Target, a toxin from Sulfolobaceae (possibly a single domain of it): MILDSSAIASFFFRDNFTDKVIKIIEGSDEDFLTLDLAFAEVSNVAWKRIVIFNDDYNITLEQLKNALDFIEKLCKIVYVKDITMEAINLAVQEKLPFYDSAFLYLAIKEGTKLLTTDLKLFNKLNDKLKNYVIVPE

Starting binder, a nanobody: QVQLQESGGGLVQAGGSLRLSCAASGNSISNDIVGWYRQAPGKEREFVAAIFWDGRTYYADSVKGRFTISRDNAKNTVYLQMNSLKPEDTAVYYCASNAPKYWGQGTQVTVSS

Predicted structure:
Amino acid sequence: MILDSSAIASFFFRDNFTDKVIKIIEGSDEDFLTLDLAFAEVSNVAWKRIVIFNDDYNITLEQLKNALDFIEKLCKIVYVKDITMEAINLAVQEKLPFYDSAFLYLAIKEGTKLLTTDLKLFNKLNDKLKNYVIVPE
Amino acid sequence: QVQLQESGGGLVQAGGSLRLSCAASGNSISNDIVGWYRQAPGKEREFVAAIFWDGRTYYADSVKGRFTISRDNAKNTVYLQMNSLKPEDTAVYYCASNAPKYWGQGTQVTVSS
Repeated sequence: MILDSSAIASFFFRDNFTDKVIKIIEGSDEDFLTLDLAFAEVSNVAWKRIVIFNDDYNITLEQLKNALDFIEKLCKIVYVKDITMEAINLAVQEKLPFYDSAFLYLAIKEGTKLLTTDLKLFNKLNDKLKNYVIVPE
Repeated sequence: QVQLQESGGGLVQAGGSLRLSCAASGNSISNDIVGWYRQAPGKEREFVAAIFWDGRTYYADSVKGRFTISRDNAKNTVYLQMNSLKPEDTAVYYCASNAPKYWGQGTQVTVSS
């Protein structure tokens, strides 16, 4: 199972998808994979929570620490540099943002599904590519 | 439902060639992403190649220039042409349609020195 940054962020920072994301992640016997990009993206979520939404500094940084530990210790990390040329080809052909296409290509390459909370992305996908994506109900 | 049957595996000398077939039944795979994966003993399953519904192809770096994936929608079949085979290519080869949803049982490829 490929975890995109939105799913990891939902798991650790709490949002309206969190309970469903927990059920999917904790109910899975699959290995978890993500991109090294996820470290930067979950850190940006913490920044947004503190600076934009005025969430508690100490609570949010503890949540970030737990998210970073999860990525490092419980995920197989794939480096964007190792899939850049395939991901950019997919992004151009499907008219998707590169970051989304990198996670989606990784799911295709690994023969598994991408877990995301980005419903706007999911709704824009070609119907054939939706077979590679799990969204929370 | 789709049932996938691999064939064309066997024993081949290094530098030789094989053509694997992935024949589908039950439903058409013409609109699917079909991939080849391989697993050597004691190793994780690895990606080999994929072909999209529109004929786009993607290859692992280890097989680029040696392997060619192709599709025959009239026969509901996907092929993997493997040239310049190396002992490192020895594995069980699996095809998958809309992975991880449909997988074949695998075919053994053995490349001897």

Residues are numbered sequentially along each chain, not by an antibody scheme. The site on the target is mostly helical, taking in Glu86 to Glu94, Tyr105 to Glu110 and Lys128 to Tyr132, along with the loop at Gly111 and Thr112. The nanobody meets it with all three CDR loops and part of its framework. All structures and effects on binding here are computed predictions, not measurements. Each round makes one swap in the working design, the best so far.

Problem: Binder Ala99, in CDR3, rests on target Gly111 and makes a backbone hydrogen bond to Tyr132. What does A99G do?

Solution: The modelled interface improves, and Gly99 is carried forward. The glycine only grazes target Thr112, Lys113, Asn131 and Tyr132, but its neighbours shift: binder Asn98 gains a hydrogen bond to target Asn131, and binder Pro100 reaches Tyr132, while a few other contacts lapse. Removing the methyl group may let the loop settle more comfortably.

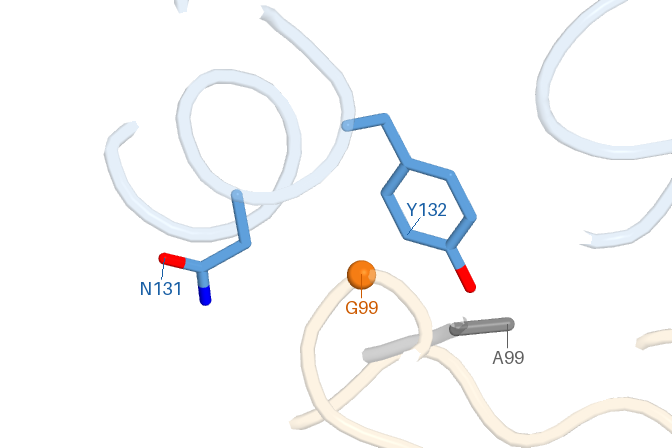
A99G near target Asn131 and Tyr132, with the old binder overlaid on the new pose, the old side chain gray, the new one orange and target residues blue. The close-ups each come from a single predicted structure, whose polar contacts are dashed; only those that persist from model to model count as bonds in the text.

Problem: Binder Trp53, in CDR2, lies against target Glu94, Asn126, Lys128 and Leu129. How does W53E fare?

Solution: It ranks far worse, so Trp53 stays. The variant cannot be placed reliably on the target. Glutamate might pair with Lys128, but it probably cannot replace a broad ring covering Leu129, and it would bring negative charge near Glu94.

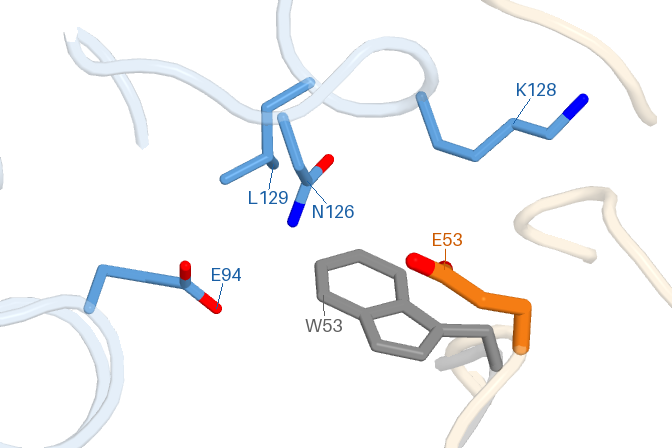
W53E with target Glu94, Asn126, Lys128 and Leu129.

Problem: Binder Pro100, in CDR3, contacts target Gly111, Thr112 and Tyr132. What follows from P100W?

Solution: The swap is expected to enhance affinity, and Trp100 joins the working design. It keeps those partners, reaches Ile108 and hydrogen-bonds to the backbone of Thr112. In CDR1, binder Asp32 gains a hydrogen bond to target Tyr132, and binder Ile33 moves from Leu129 to Ile108. The indole likely suits this spot because it combines a wide nonpolar face with a hydrogen-bond donor, which proline lacks.

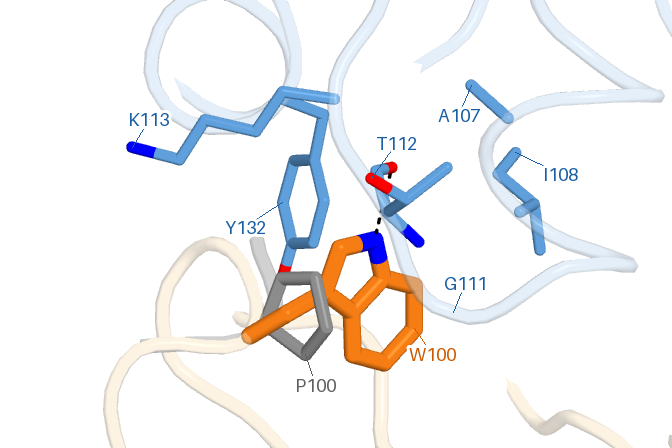
P100W with target Ile108, Gly111, Thr112 and Tyr132.

Problem: Binder Tyr58, in CDR2, sits against target Glu86, Asn89 and Tyr105 and hydrogen-bonds to Asn89. What is the effect of Y58V?

Solution: The variant is expected to be a much weaker binder and is set aside. Valine still touches Glu86 and Tyr105 but loses Asn89 entirely. It seems too short to span this surface, and its side chain cannot hydrogen-bond.

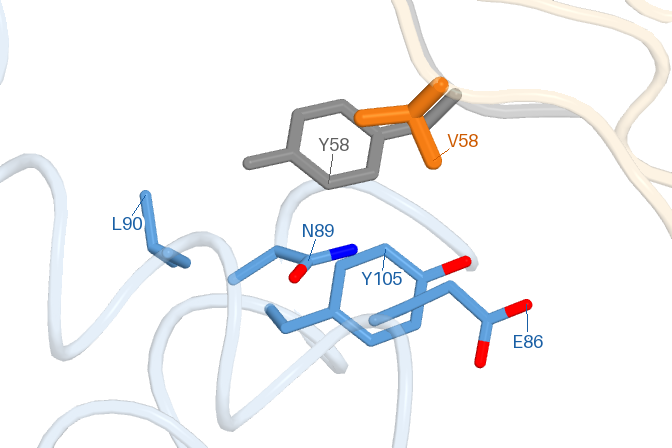
Y58V with target Glu86, Asn89, Leu90 and Tyr105.

Problem: Binder Asp32, in CDR1, hydrogen-bonds to target Tyr132. How does D32Y compare?

Solution: It underperforms badly in silico, and Asp32 is kept. With no dependable placement of the binder, there are no new contacts to read. Possibly the large ring crowds a spot that suits a short polar group.

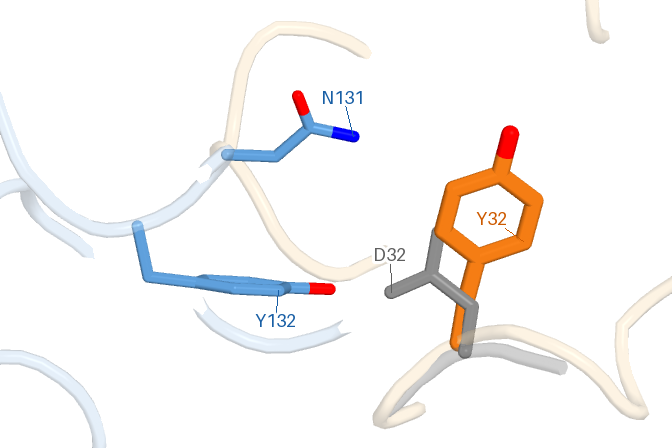
D32Y overlaid on the earlier design's pose, near target Asn131 and Tyr132.

Problem: Binder Tyr58 still contacts target Asn89, Tyr105 and the acidic Glu86. What happens with Y58R?

Solution: The variant ranks far worse and is dropped, with its position on the target left uncertain. A salt bridge to Glu86 looks plausible on paper, but a flexible, charged chain is probably a poor substitute for a flat ring here.

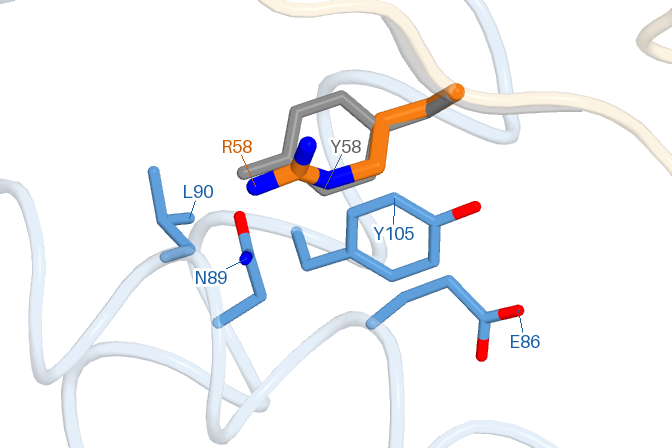
Y58R overlaid on the earlier design's pose, with target Glu86, Asn89, Leu90 and Tyr105.

Problem: Binder Arg56, in CDR2, leans on target Gln93 and forms a salt bridge with Glu94. What does R56P bring?

Solution: It outperforms the working design in silico and replaces it. Proline gives up the salt bridge but stays against Gln93. Binder Phe52 now touches Gln93 too, while binder Tyr58 reaches target Leu90 and trades its hydrogen bond with Asn89 for one with Gln93. Proline may hold CDR2 in a shape that seats these rings better, outweighing the lost charge pair.

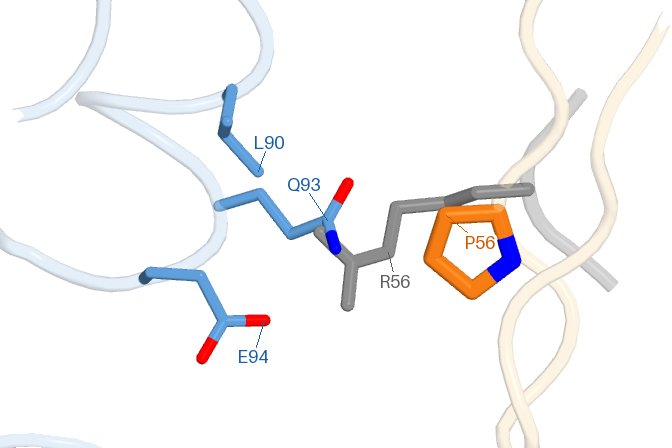
R56P with target Leu90, Gln93 and Glu94.

Problem: Binder Ser97, in CDR3, only brushes target Tyr132. What comes of S97W?

Solution: The modelled interface deteriorates, so Ser97 remains. Tryptophan makes no more contact than serine did, and binder Asn98 loses a backbone hydrogen bond to target Tyr132. The extra bulk appears to disturb the loop with nothing in return.

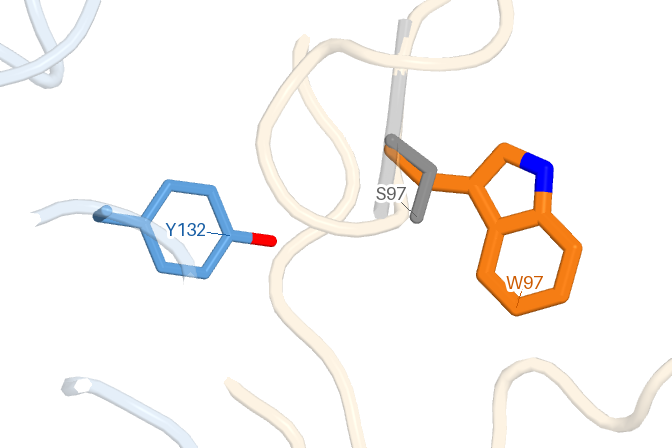
S97W beside target Tyr132.

Problem: Binder Tyr59, in CDR2, has only glancing contact with target Glu86. What does Y59F do?

Solution: It ranks about the same, and the working design keeps Tyr59. Phenylalanine is just as peripheral, which suggests that the hydroxyl contributes little to the interface.

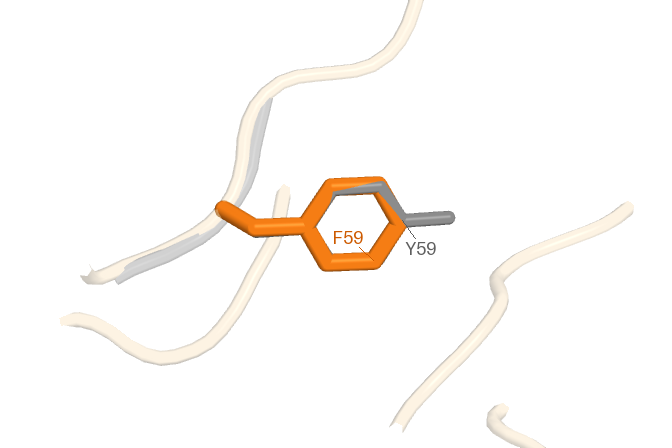
Y59F, with no target residue near enough to be drawn.

Problem: Binder Phe52, in CDR2, nestles against target Leu90, Gln93 and Ile108. How does F52Y fare?

Solution: This swap is expected to reduce affinity sharply and is not kept. Tyrosine touches the same residues, and the distant backbone bond from binder Asn98 to target Tyr132 disappears. These contacts do not explain so large a drop. One possibility is that the hydroxyl is unwelcome in a largely nonpolar patch.

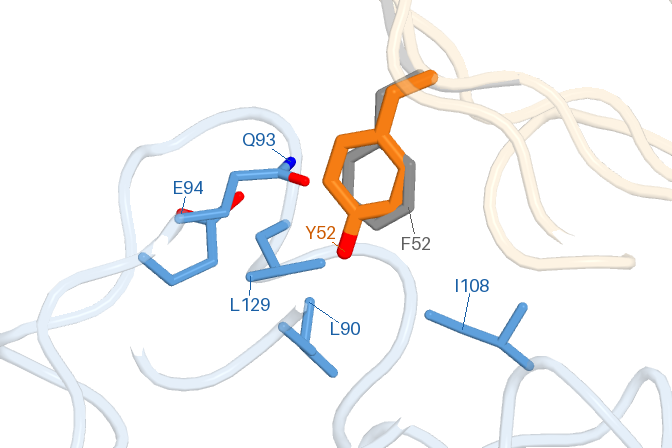
F52Y with target Leu90, Gln93, Glu94, Ile108 and Leu129.

Problem: Binder Tyr58 now covers target Glu86, Asn89, Leu90 and Tyr105, hydrogen-bonding to Gln93 and the Leu90 backbone. What follows from Y58L?

Solution: The modelled interface deteriorates greatly, and Tyr58 stays. Leucine contacts only Tyr105 and Ile108, the tyrosine's hydrogen bonds vanish, and binder Asn98 again loses its bond to target Tyr132. As with valine, a nonpolar side chain seems insufficient without the ring's reach and polar tip.

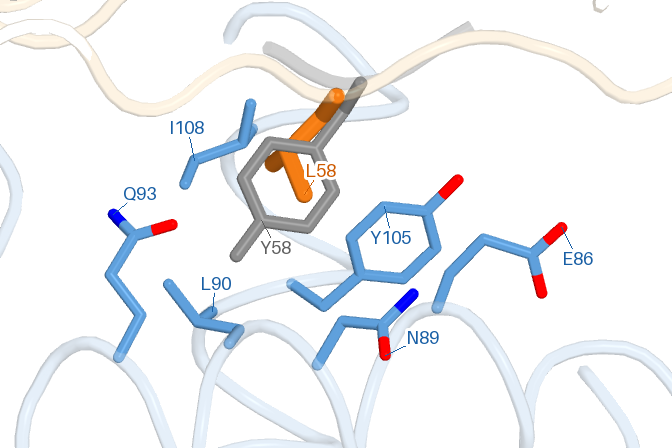
Y58L with target Glu86, Asn89, Leu90, Gln93, Tyr105 and Ile108.

Problem: Binder Pro56 rests on target Gln93. What is the effect of P56L?

Solution: Leucine ranks far worse, so proline is retained. The contact with Gln93 survives, but binder Phe52 leaves Gln93, binder Tyr58 leaves Leu90, and the salt bridge from binder Glu44 to target Lys76 is lost. New hydrogen bonds form from binder Asp54 and Tyr58, though Asp54 ends up near the like-charged target Glu94. Since arginine and leucine both touch Gln93, proline's advantage probably lies in shaping the loop.

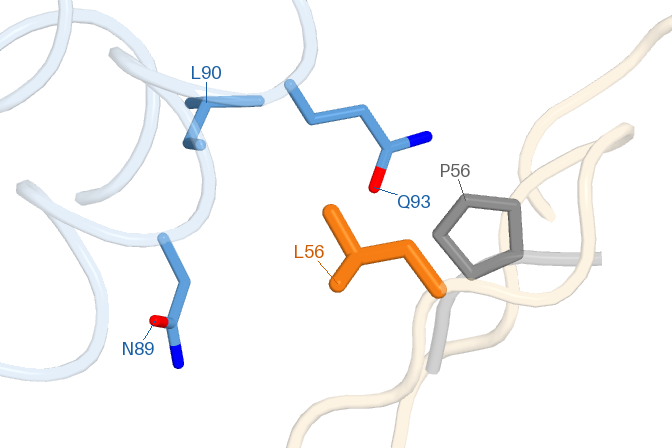
P56L with target Asn89, Leu90 and Gln93.

Problem: Binder Gly99 now makes a backbone hydrogen bond to target Tyr132. How does G99Y compare?

Solution: The variant is expected to be a weaker binder, and Gly99 stays. Tyrosine lies against target Asn131 and Tyr132, but binder positions 98 and 99 both lose their backbone bonds to Tyr132. With alanine also ranking below glycine, the likely lesson is that this stretch fits best with no side chain at 99.

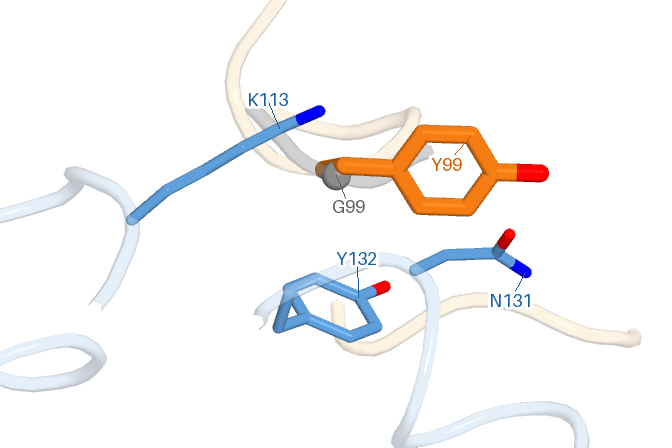
G99Y with target Lys113, Asn131 and Tyr132.

Problem: Binder Tyr59 still just skims target Glu86. What happens with Y59M?

Solution: Predicted affinity is essentially unchanged, and the swap is not adopted. Methionine also makes only slight contact with Glu86, so even the ring appears dispensable to the interface.

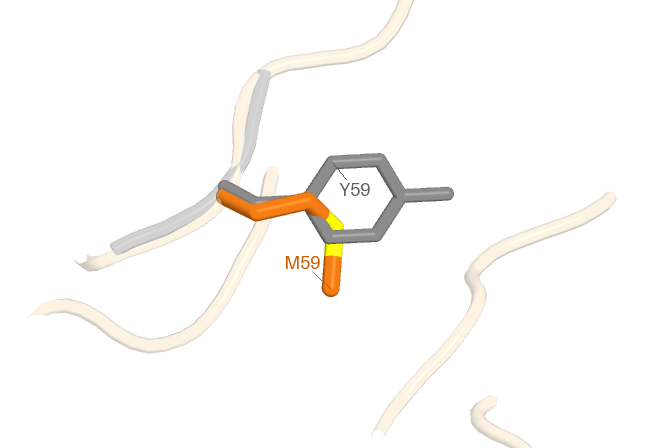
Y59M, with no target residue within drawing range.

Problem: With Pro56 in place, binder Tyr58 spans target Glu86, Asn89, Leu90 and Tyr105 and bonds to Gln93 and the Leu90 backbone. What does Y58R do in this setting?

Solution: Once more it underperforms severely in silico and is discarded. The binder again has no trustworthy placement. Tyrosine's pairing of ring and hydroxyl seems to matter with either arginine or proline at position 56.

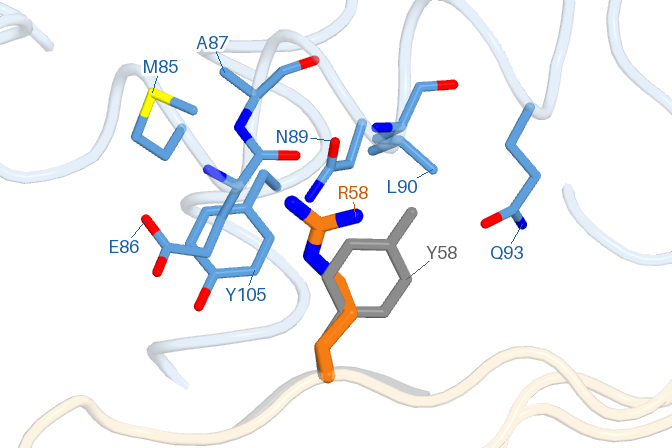
Y58R overlaid on the earlier design's pose, with target Glu86, Asn89, Leu90, Gln93 and Tyr105.

Problem: Binder Trp100 covers target Ile108, Gly111, Thr112 and Tyr132 and hydrogen-bonds to the Thr112 backbone. What comes of W100L?

Solution: A large loss of affinity is predicted, so Trp100 is kept. Leucine loses Ile108 and the hydrogen bond, leaving the partners that proline had. Binder Ile33 slips from target Ile108 to Leu129, and binder Ile33 and Asn98 both lose backbone bonds to Tyr132. The indole's size and donor probably help hold the neighbouring loops in place.

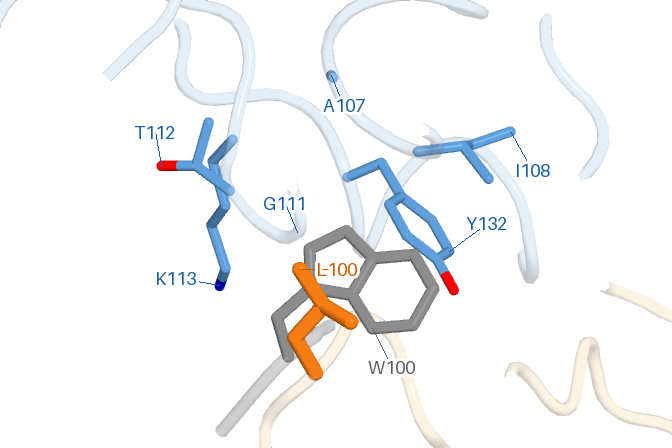
W100L with target Ile108, Gly111, Thr112 and Tyr132.

The best design overall carries A99G, P100W and R56P. It ranks far better than the start, and its interface is predicted with confidence.

Final sequence: QVQLQESGGGLVQAGGSLRLSCAASGNSISNDIVGWYRQAPGKEREFVAAIFWDGPTYYADSVKGRFTISRDNAKNTVYLQMNSLKPEDTAVYYCASNGWKYWGQGTQVTVSS

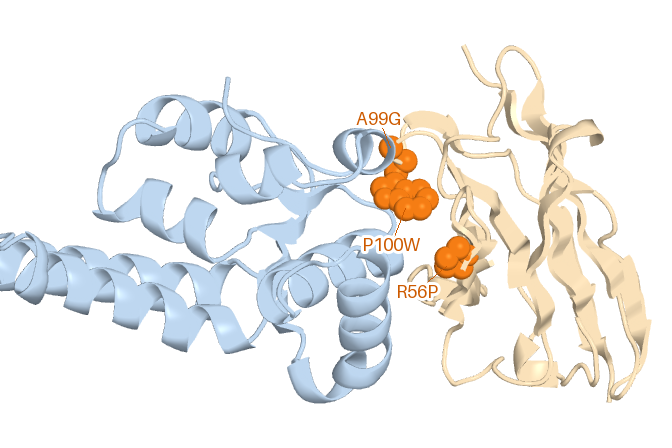
The final complex, with the target pale blue, the binder pale orange and the side chains that differ from the start as orange spheres.

Against this target, the predictions favor an interface carried by aromatic binder side chains. Phe52 offers a plain nonpolar ring to target Leu90 and Ile108, and Trp53 covers target Lys128 and Leu129. Tyr58 spans target Glu86 to Tyr105 with a ring that can also hydrogen-bond, and Trp100 reaches target Ile108 while bonding to the Thr112 backbone.

They also favor residues that appear to position the loops: proline at binder 56, glycine at 99, and small side chains at 32 and 97, with the backbone of 33, 98 and 99 bonding to target Tyr132. Binder position 59 tolerates both phenylalanine and methionine. The framework adds salt bridges from binder Glu44 to target Lys76 and from binder Lys64 to target Glu86, though these go untested.

The predictions argue against trading a binder ring for a charge at 53 or 58, or for an aliphatic chain at 58 or 100. They also disfavor a hydroxyl on Phe52, leucine at 56, and bulky rings at 32, 97 or 99.